# Nanobody mutations against a ModE family regulator

The target is a ModE family transcriptional regulator from Faecalibacterium, possibly a single domain of the protein. The site is a mostly helical surface that mixes nonpolar side chains with charged and polar ones.

Target sequence: MKIQEKSKGSVSVLMTQERPGSTARGPQHVMMKLQIYNTSPHFGKGIVSIMMLVRQGSSLRAACAQMGLSYSKAWRLLKSAEADLGIPLLDTQKGGTKRAGSTLTPQGEELLDRYLAFEKEAREAVFAAFEKHFKADDAFQK

Starting nanobody, a 113-residue VHH: QVQLVESGGGLVQPGRSLRLSCAASGYSIYDLLTAWYRQAPGKQRELVASILWTGSTNYADSVKGRFTISRDNGKNTVYLQMNSLKPEDTAVYYCNVNDRTYWGQGTQVTVSS

A model of the two together, with the target as the first chain:
């Protein structure tokens, strides 16, 4: 009985993934995409990335360039998300000043912080579930 | 839990090169914004370079042409190649993932002449 499994280096042996030649088979990784919305899903990766870049100090134009988006397309995406959620995201103060679209609104800052915290928790849960269902045994490695 | 482990810092002479590495564990950085920041004594932490999952990069003016950020998704690692180092590059360098979400412990770079 030695819990024939426990004592046989049960945990350490079962946890070793160095069984040679078993790598590169079956599902190894997981990726997810999240959107939050009221009626239409607009707020997700694209807008979040723009907002993060702006928070790092990029102008909206520079953030668009880094993401490969036209300025007008990015503006449209932002407007769609703002309309759906009823929340202003970027400071759109105009007048031809260099401040237009270069800072997050207070509400945008809060939404971004909450989204990133939510995304962090979701990623951790998704990773744990993926490990449990795809990596805990060799079912998909055959 | 994502953990970030920086390496590659050290003491070097001006004009030399260093390569910083930031290995992430826990889950993939594939679709995350990653960056290097630095903080010199008595100064605020500043962005050095960032790289999107698309491969697009951004650099502080003070390091353009000398530093290169890159990443290897297969190794879940972000790099900072630092060439032509100057005394003013002396700082603790921090790996950052997903904006304010994940930070490394920092690695010291000292450029002394």
């Amino acid at each position: 009985m030695k819990i024939q499994e426990k004592s046989k280096g049960s945990v350490s042996v079962l946890m070793t993934q160095e069984r040679p030649g078993s790598t590169a088979r079956g599902p190894q990784h997981v990726m997810m995409k999240l959107q939050i919305y009221n009626t239409s899903p607009h707020f997700g990766k694209g807008i979040v990335s723009i907002m993060m870049l702006v928070r790092q100090g990029s102008s909206l134009r520079a953030a668009c360039a880094q993401m490969g988006l036209s300025y007008s397309k990015a503006w449209r995406l932002l407007k769609s998300a703002e309309a759906d959620l009823g929340i202003p995201l970027l400071d759109t103060q105009k007048g031809g000043t260099k401040r237009a679209g270069s800072t997050l609104t207070p509400q945008g800052e809060e939404l971004l912080d909450r989204y990133l915290a939510f995304e962090k928790e979701a990623r951790e849960a998704v990773f744990a579930a993926f490990e449990k269902h795809f990596k805990a045994d060799d079912a998909f490695q055959k | 839990q994502v953990q970030l482990v920086e390496s590659g810092g050290g003491l070097v002479q001006p004009g030399r090169s260093l390569r910083l590495s930031c290995a992430a564990s826990g889950y993939s950085i594939y679709d995350l914004l990653t960056a290097w920041y630095r903080q010199a004594p008595g100064k605020q932490r500043e962005l050095v370079a960032s790289i999107l999952w698309t491969g697009s990069t951004n650099y502080a003016d003070s390091v353009k042409g000398r530093f290169t950020i890159s990443r290897d998704n297969g190794k879940n690692t972000v790099y900072l190649q630092m060439n032509s180092l100057k005394p003013e590059d002396t700082a603790v360098y921090y790996c950052n993932v997903n904006d304010r979400t994940y930070w490394g412990q920092g690695t010291q770079v000292t450029v002394s002449s």

Numbering runs sequentially along each chain, without an antibody numbering scheme. All structures and outcomes are computed, so effects on binding are plausible guesses rather than measurements.

## Candidate 1

D31->S/L33->M/Y102->P is inferior by the score to the starting design, which remains the current lead. In that design, CDR1's D31 forms a salt bridge with target R123, L33 rests against target M52 and L53, and CDR3's Y102 lies along target K120. The mutations remove a charge, a branched side chain and an aromatic ring together. The candidate has no reliable pose, so the cause is unresolved.

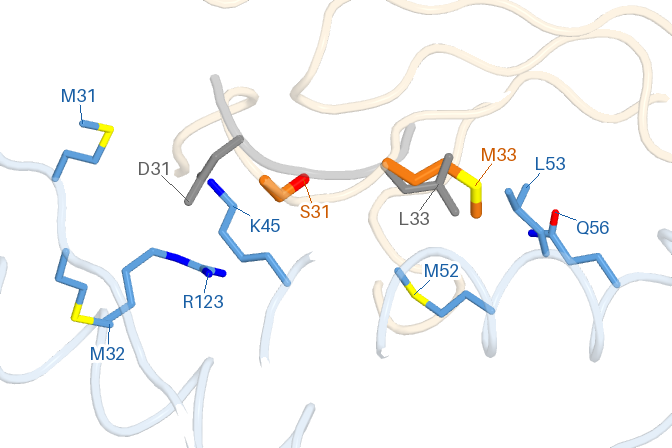
L33->M and D31->S near target M31, K45, M52, L53 and R123, with old side chains gray, new ones orange and target residues blue. Here and below, any dashes link polar atoms that lie close in one sampled model; the text follows the consensus of the predictions, so the two can differ.

## Candidate 2

T101->Y is far superior by the score and becomes the current lead. Threonine at this CDR3 position reaches only target K120. Tyrosine spreads across target L116, E119, K120 and R123, hydrogen bonds to E119, and makes a backbone hydrogen bond with K120. Its ring probably suits the long carbon stems of these charged residues, while its hydroxyl suits a carboxylate.

Nearby, binder N98 loses its hydrogen bond to target E119 but meets target M52, and binder Y102 gains a hydrogen bond to target E124.

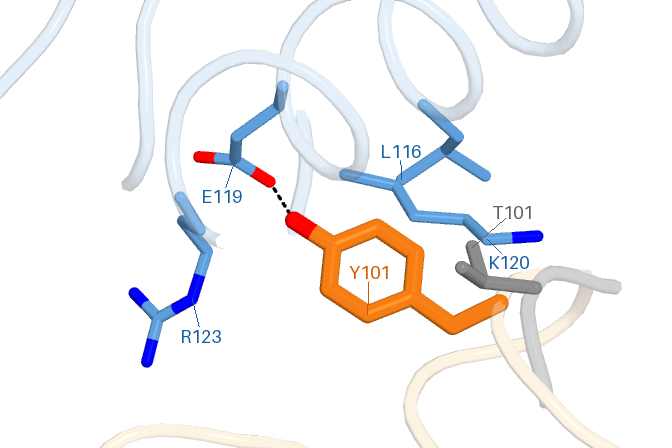
T101->Y beside target L116, E119, K120 and R123, with the old binder laid onto the new pose.

## Candidate 3

With S28->D/Y101->T, the design is inferior by the score. The pose shifts: in CDR1, D28 forms a salt bridge with target R19 and touches target F127, while Y30 reaches target Q17 and R19. Binder position 101 falls back to touching only target K120. The new CDR1 contacts apparently fail to replace the tyrosine's, though the aspartate's own effect is unknown.

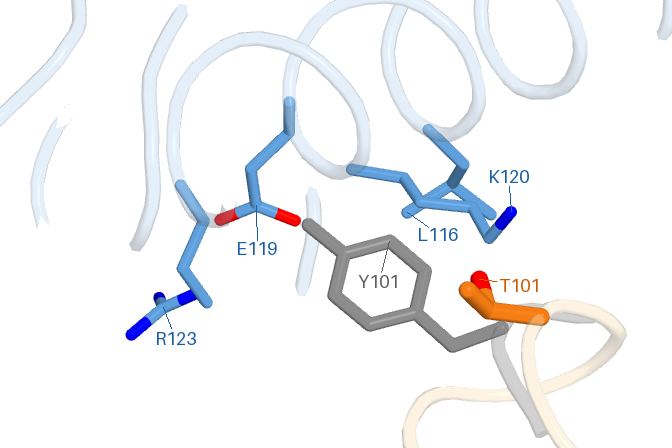
Y101->T with target L116, E119, K120 and R123.

## Candidate 4

L32->A/L52->D/D99->Y proves far inferior by the score and cannot be placed with confidence. In the current lead, binder L32 leans on target R123, CDR2's L52 covers target Q66 and M67, and CDR3's D99 pairs with target R55. Shrinking one leucine, charging another beside a methionine and removing a salt bridge could each be costly.

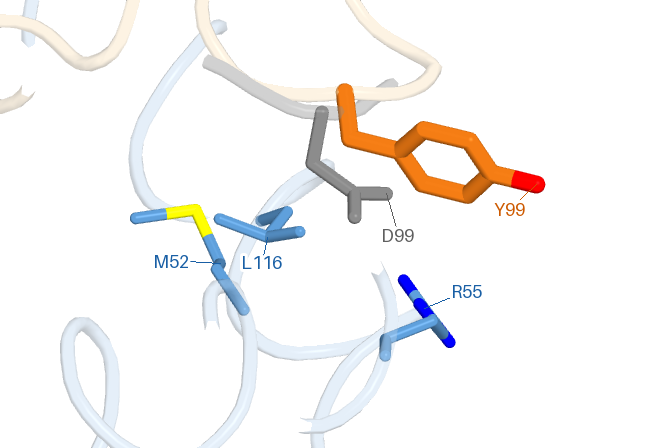
D99->Y laid onto the earlier pose, near target M52, R55 and L116.

## Candidate 5

The score puts Y27->K/S50->D/D99->G far below the current lead, and no dependable pose emerges. Binder Y27 only grazes target F127 in the lead, whereas CDR2's S50 hydrogen bonds to target Q56. Glycine at binder position 99 can supply neither the salt bridge to target R55 nor the side-chain contact with target M52 and L116. The new charges at 27 and 50 may also contribute.

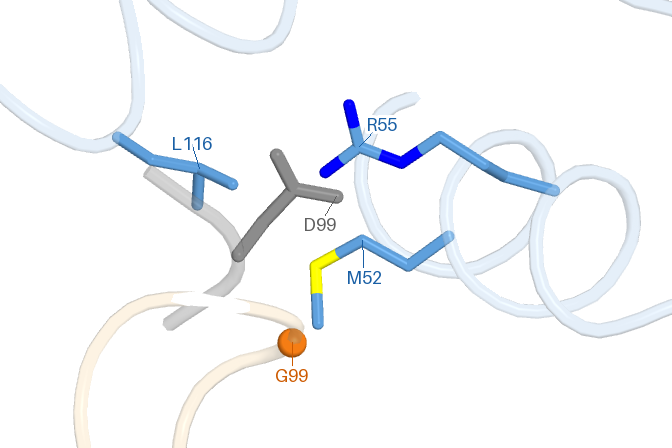
D99->G with target M52, R55 and L116.

## Candidate 6

Y27->N/L52->A/Y101->F is far inferior by the score, with its placement left uncertain. Phenylalanine keeps the ring at binder position 101 but lacks the hydroxyl available to target E119. Alanine at 52 offers less surface to target Q66 and M67, and position 27 loses its ring. This combination cannot show how much the hydroxyl alone matters.

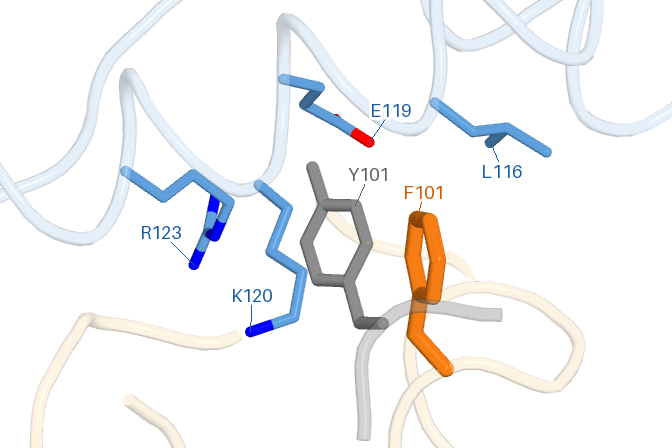
Y101->F among target L116, E119, K120 and R123.

## Candidate 7

N58->G is about level by the score, and the current lead stays. This CDR2 asparagine only brushes target S58 and Q66, and glycine still brushes Q66. Binder S56 and Y101 gain hydrogen bonds involving backbone atoms, with target Q66 and K120 respectively, but bring no evident benefit. The asparagine side chain appears dispensable.

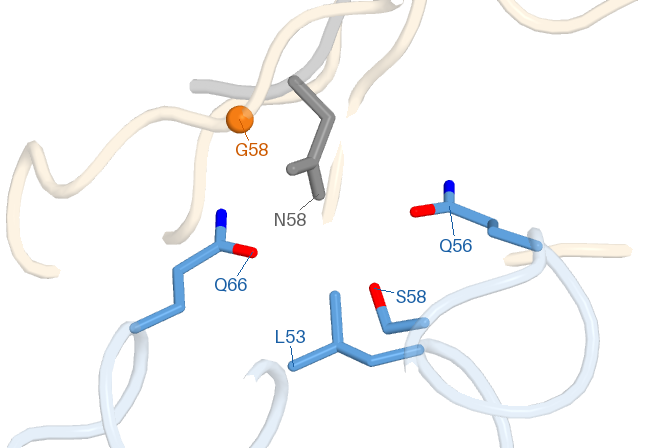
N58->G near target L53, Q56, S58 and Q66.

## Candidate 8

For S50->T/Y101->K, the result is far inferior by the score and the pose is unreliable. Lysine replaces the binder's broad tyrosine contact with a flexible positive side chain, which could pair with target E119 but also faces K120 and R123. Threonine retains a hydroxyl for target Q56 while adding a methyl group. Repulsion and crowding are both possible explanations.

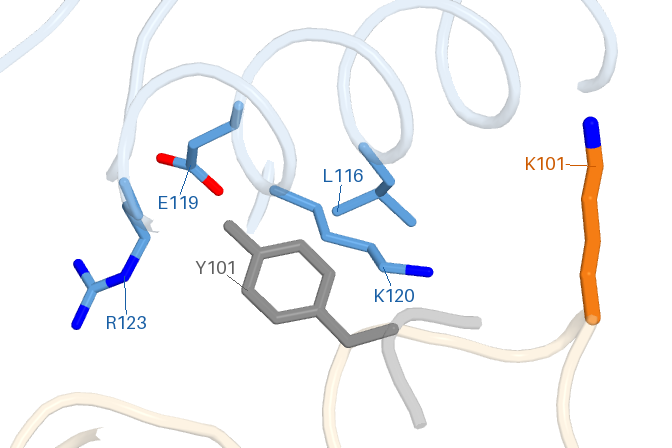
Y101->K laid onto the earlier pose, beside target L116, E119, K120 and R123.

## Candidate 9

S28->P is far inferior by the score. The CDR1 serine has only marginal contact with target R123, and proline instead settles against target F127. The pose shifts, however, and although binder R100 gains a salt bridge to target E109, Y101 loses contact with target E119 and N98 leaves target M52. A local gain in CDR1 seems to come at CDR3's expense.

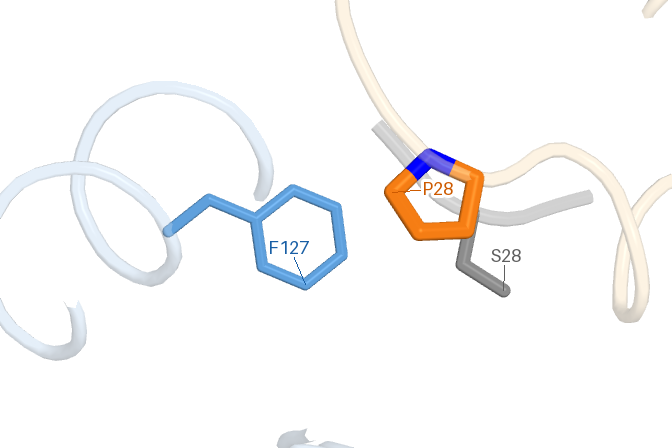
S28->P next to target F127.

## Candidate 10

S28->P/N98->Q is superior by the score, and both mutations enter the current lead. Binder P28 again meets target F127 and now makes a backbone hydrogen bond with target R123. In CDR3, Q98 keeps the asparagine's contact with target M52 and adds a hydrogen bond to target E119.

Only the glutamine separates this design from candidate 9. Its extra methylene plausibly lets it span M52 and E119, holding CDR3 in place while proline engages F127. N98->Q is not tested without the proline.

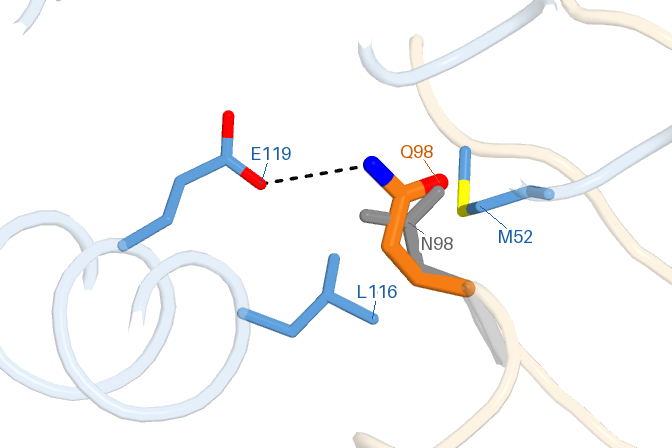
N98->Q with target M52, L116 and E119.

## Candidate 11

S56->G/N58->G/R100->Q comes out superior by the score, and all three mutations carry forward. Binder R100 forms a salt bridge with target D113 but sits close to the like-charged target R55. Neutral Q100 hydrogen bonds to the backbone of D113 and contacts target L116, presumably relieving that repulsion.

Binder G56 keeps a backbone hydrogen bond with target Q66 while giving up the serine's other contacts, and G58 remains peripheral. Binder S50 gains hydrogen bonds to Q66, and Y27 trades contact with target E124 for a hydrogen bond to target R123. N58->G made little difference alone, which points to the other mutations without separating them.

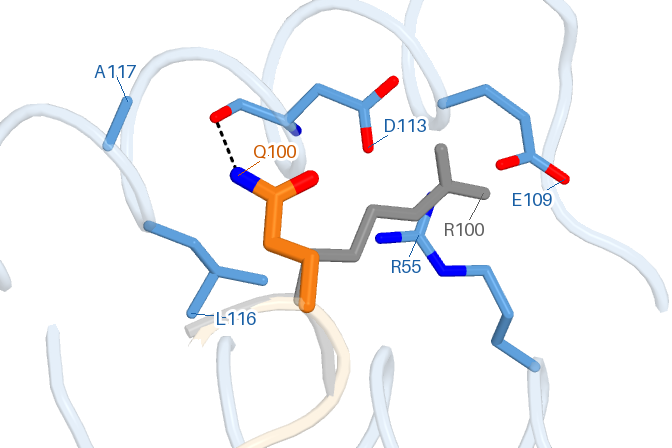
R100->Q near target R55, E109, D113, L116 and A117.

## Candidate 12

G56->Y/T57->S/Y102->R is far inferior by the score. Binder Y56 lies across target Q66, M67 and G68 but loses glycine's backbone hydrogen bond, while position 57 stays marginal. R102 finds no stable partner, where tyrosine engaged target K120 and E124. Hydrogen bonds also disappear from binder Y27 and P28 to target R123, and from binder S50 to target Q56. These scattered losses seem to outweigh the added aromatic contact.

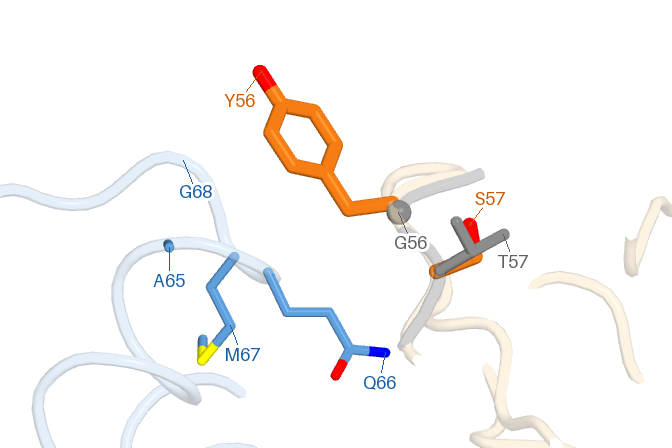
G56->Y and T57->S beside target A65, Q66, M67 and G68.

## Candidate 13

By the score, S50->L/Y102->F is far inferior, and it yields no trustworthy pose. Both mutations remove hydroxyls: binder S50 hydrogen bonds to target Q56 and Q66, and Y102 to target E124. Leucine also puts nonpolar bulk beside the glutamines. Either change could be responsible.

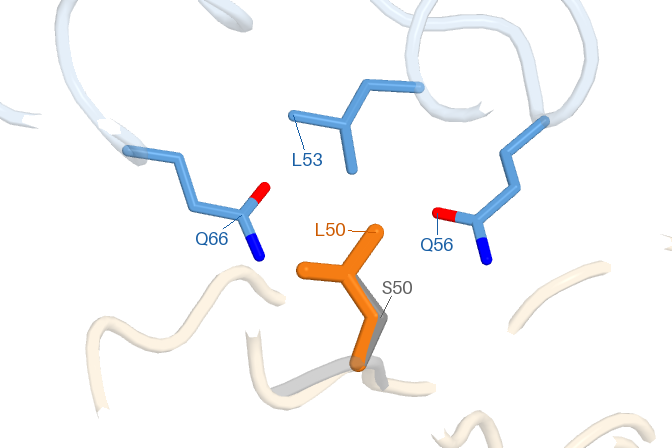
S50->L laid onto the earlier pose, near target L53, Q56 and Q66.

## Candidate 14

D99->G alone is inferior by the score. The binder loses its salt bridge to target R55 and its contact with target L116, retaining only a faint touch on target M52. Binder S50 also loses its hydrogen bond to target Q56. This isolates a contribution from the aspartate, probably through both charge and shape, although glycine may also loosen the loop.

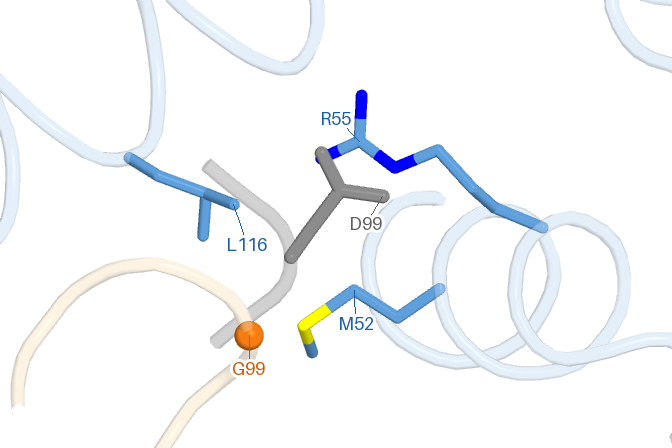
D99->G beside target M52, R55 and L116.

## Candidate 15

S50->L/L52->Y/Q100->F is far inferior by the score, with no convincing placement. Binder positions 50 and 100 lose the polar groups suited to the target's glutamines and D113 backbone, while position 52 grows beside target Q66 and M67. Lost hydrogen bonds or crowding could explain the result, but no single mutation can be blamed.

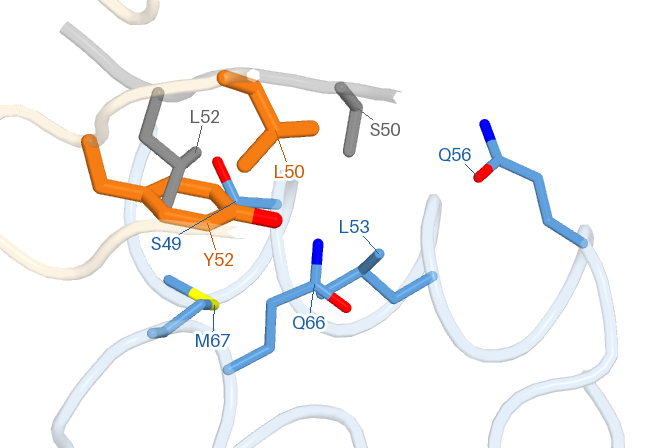
L52->Y and S50->L near target S49, L53, Q56, Q66 and M67.

## The final design

Candidate 11 is the best overall, far superior by the score to the start and with a confidently predicted interface. It carries S28->P/S56->G/N58->G/N98->Q/R100->Q/T101->Y.

Final sequence: QVQLVESGGGLVQPGRSLRLSCAASGYPIYDLLTAWYRQAPGKQRELVASILWTGGTGYADSVKGRFTISRDNGKNTVYLQMNSLKPEDTAVYYCNVQDQYYWGQGTQVTVSS

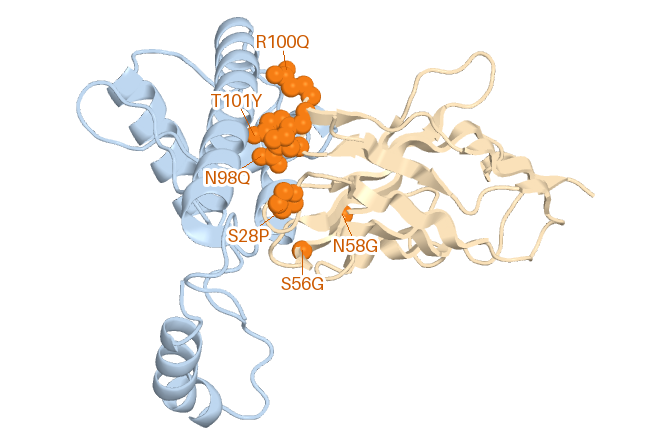
The final complex, with the target pale blue, the binder pale orange and the side chains that differ from the start as orange spheres.

## What this target wants

The predictions favor a CDR3 that combines nonpolar contact with well-placed polar groups. The clearest preference is tyrosine at binder position 101, covering target L116, E119, K120 and R123, followed by aspartate at 99, opposite target R55. The best design also has glutamine at 98 spanning target M52 and E119, neutral glutamine at 100 near target D113, and tyrosine at 102 reaching target E124.

In CDR1, the modelled interface uses Y27 and P28 against target F127, D31 and L32 against target R123, and L33 against target M52 and L53. In CDR2, it uses a small hydroxyl at 50 for target Q56 and Q66, leucine at 52 beside target M67, and glycine's backbone at 56. Position 58 appears to need no side chain.

The predictions argue against removing D99 or introducing P28 without Q98. Every candidate that replaces binder S50, L52, Y101 or Y102 also fares worse, though always with other mutations present. Extra bulk or a new salt bridge is not expected to improve binding when it costs established contacts elsewhere.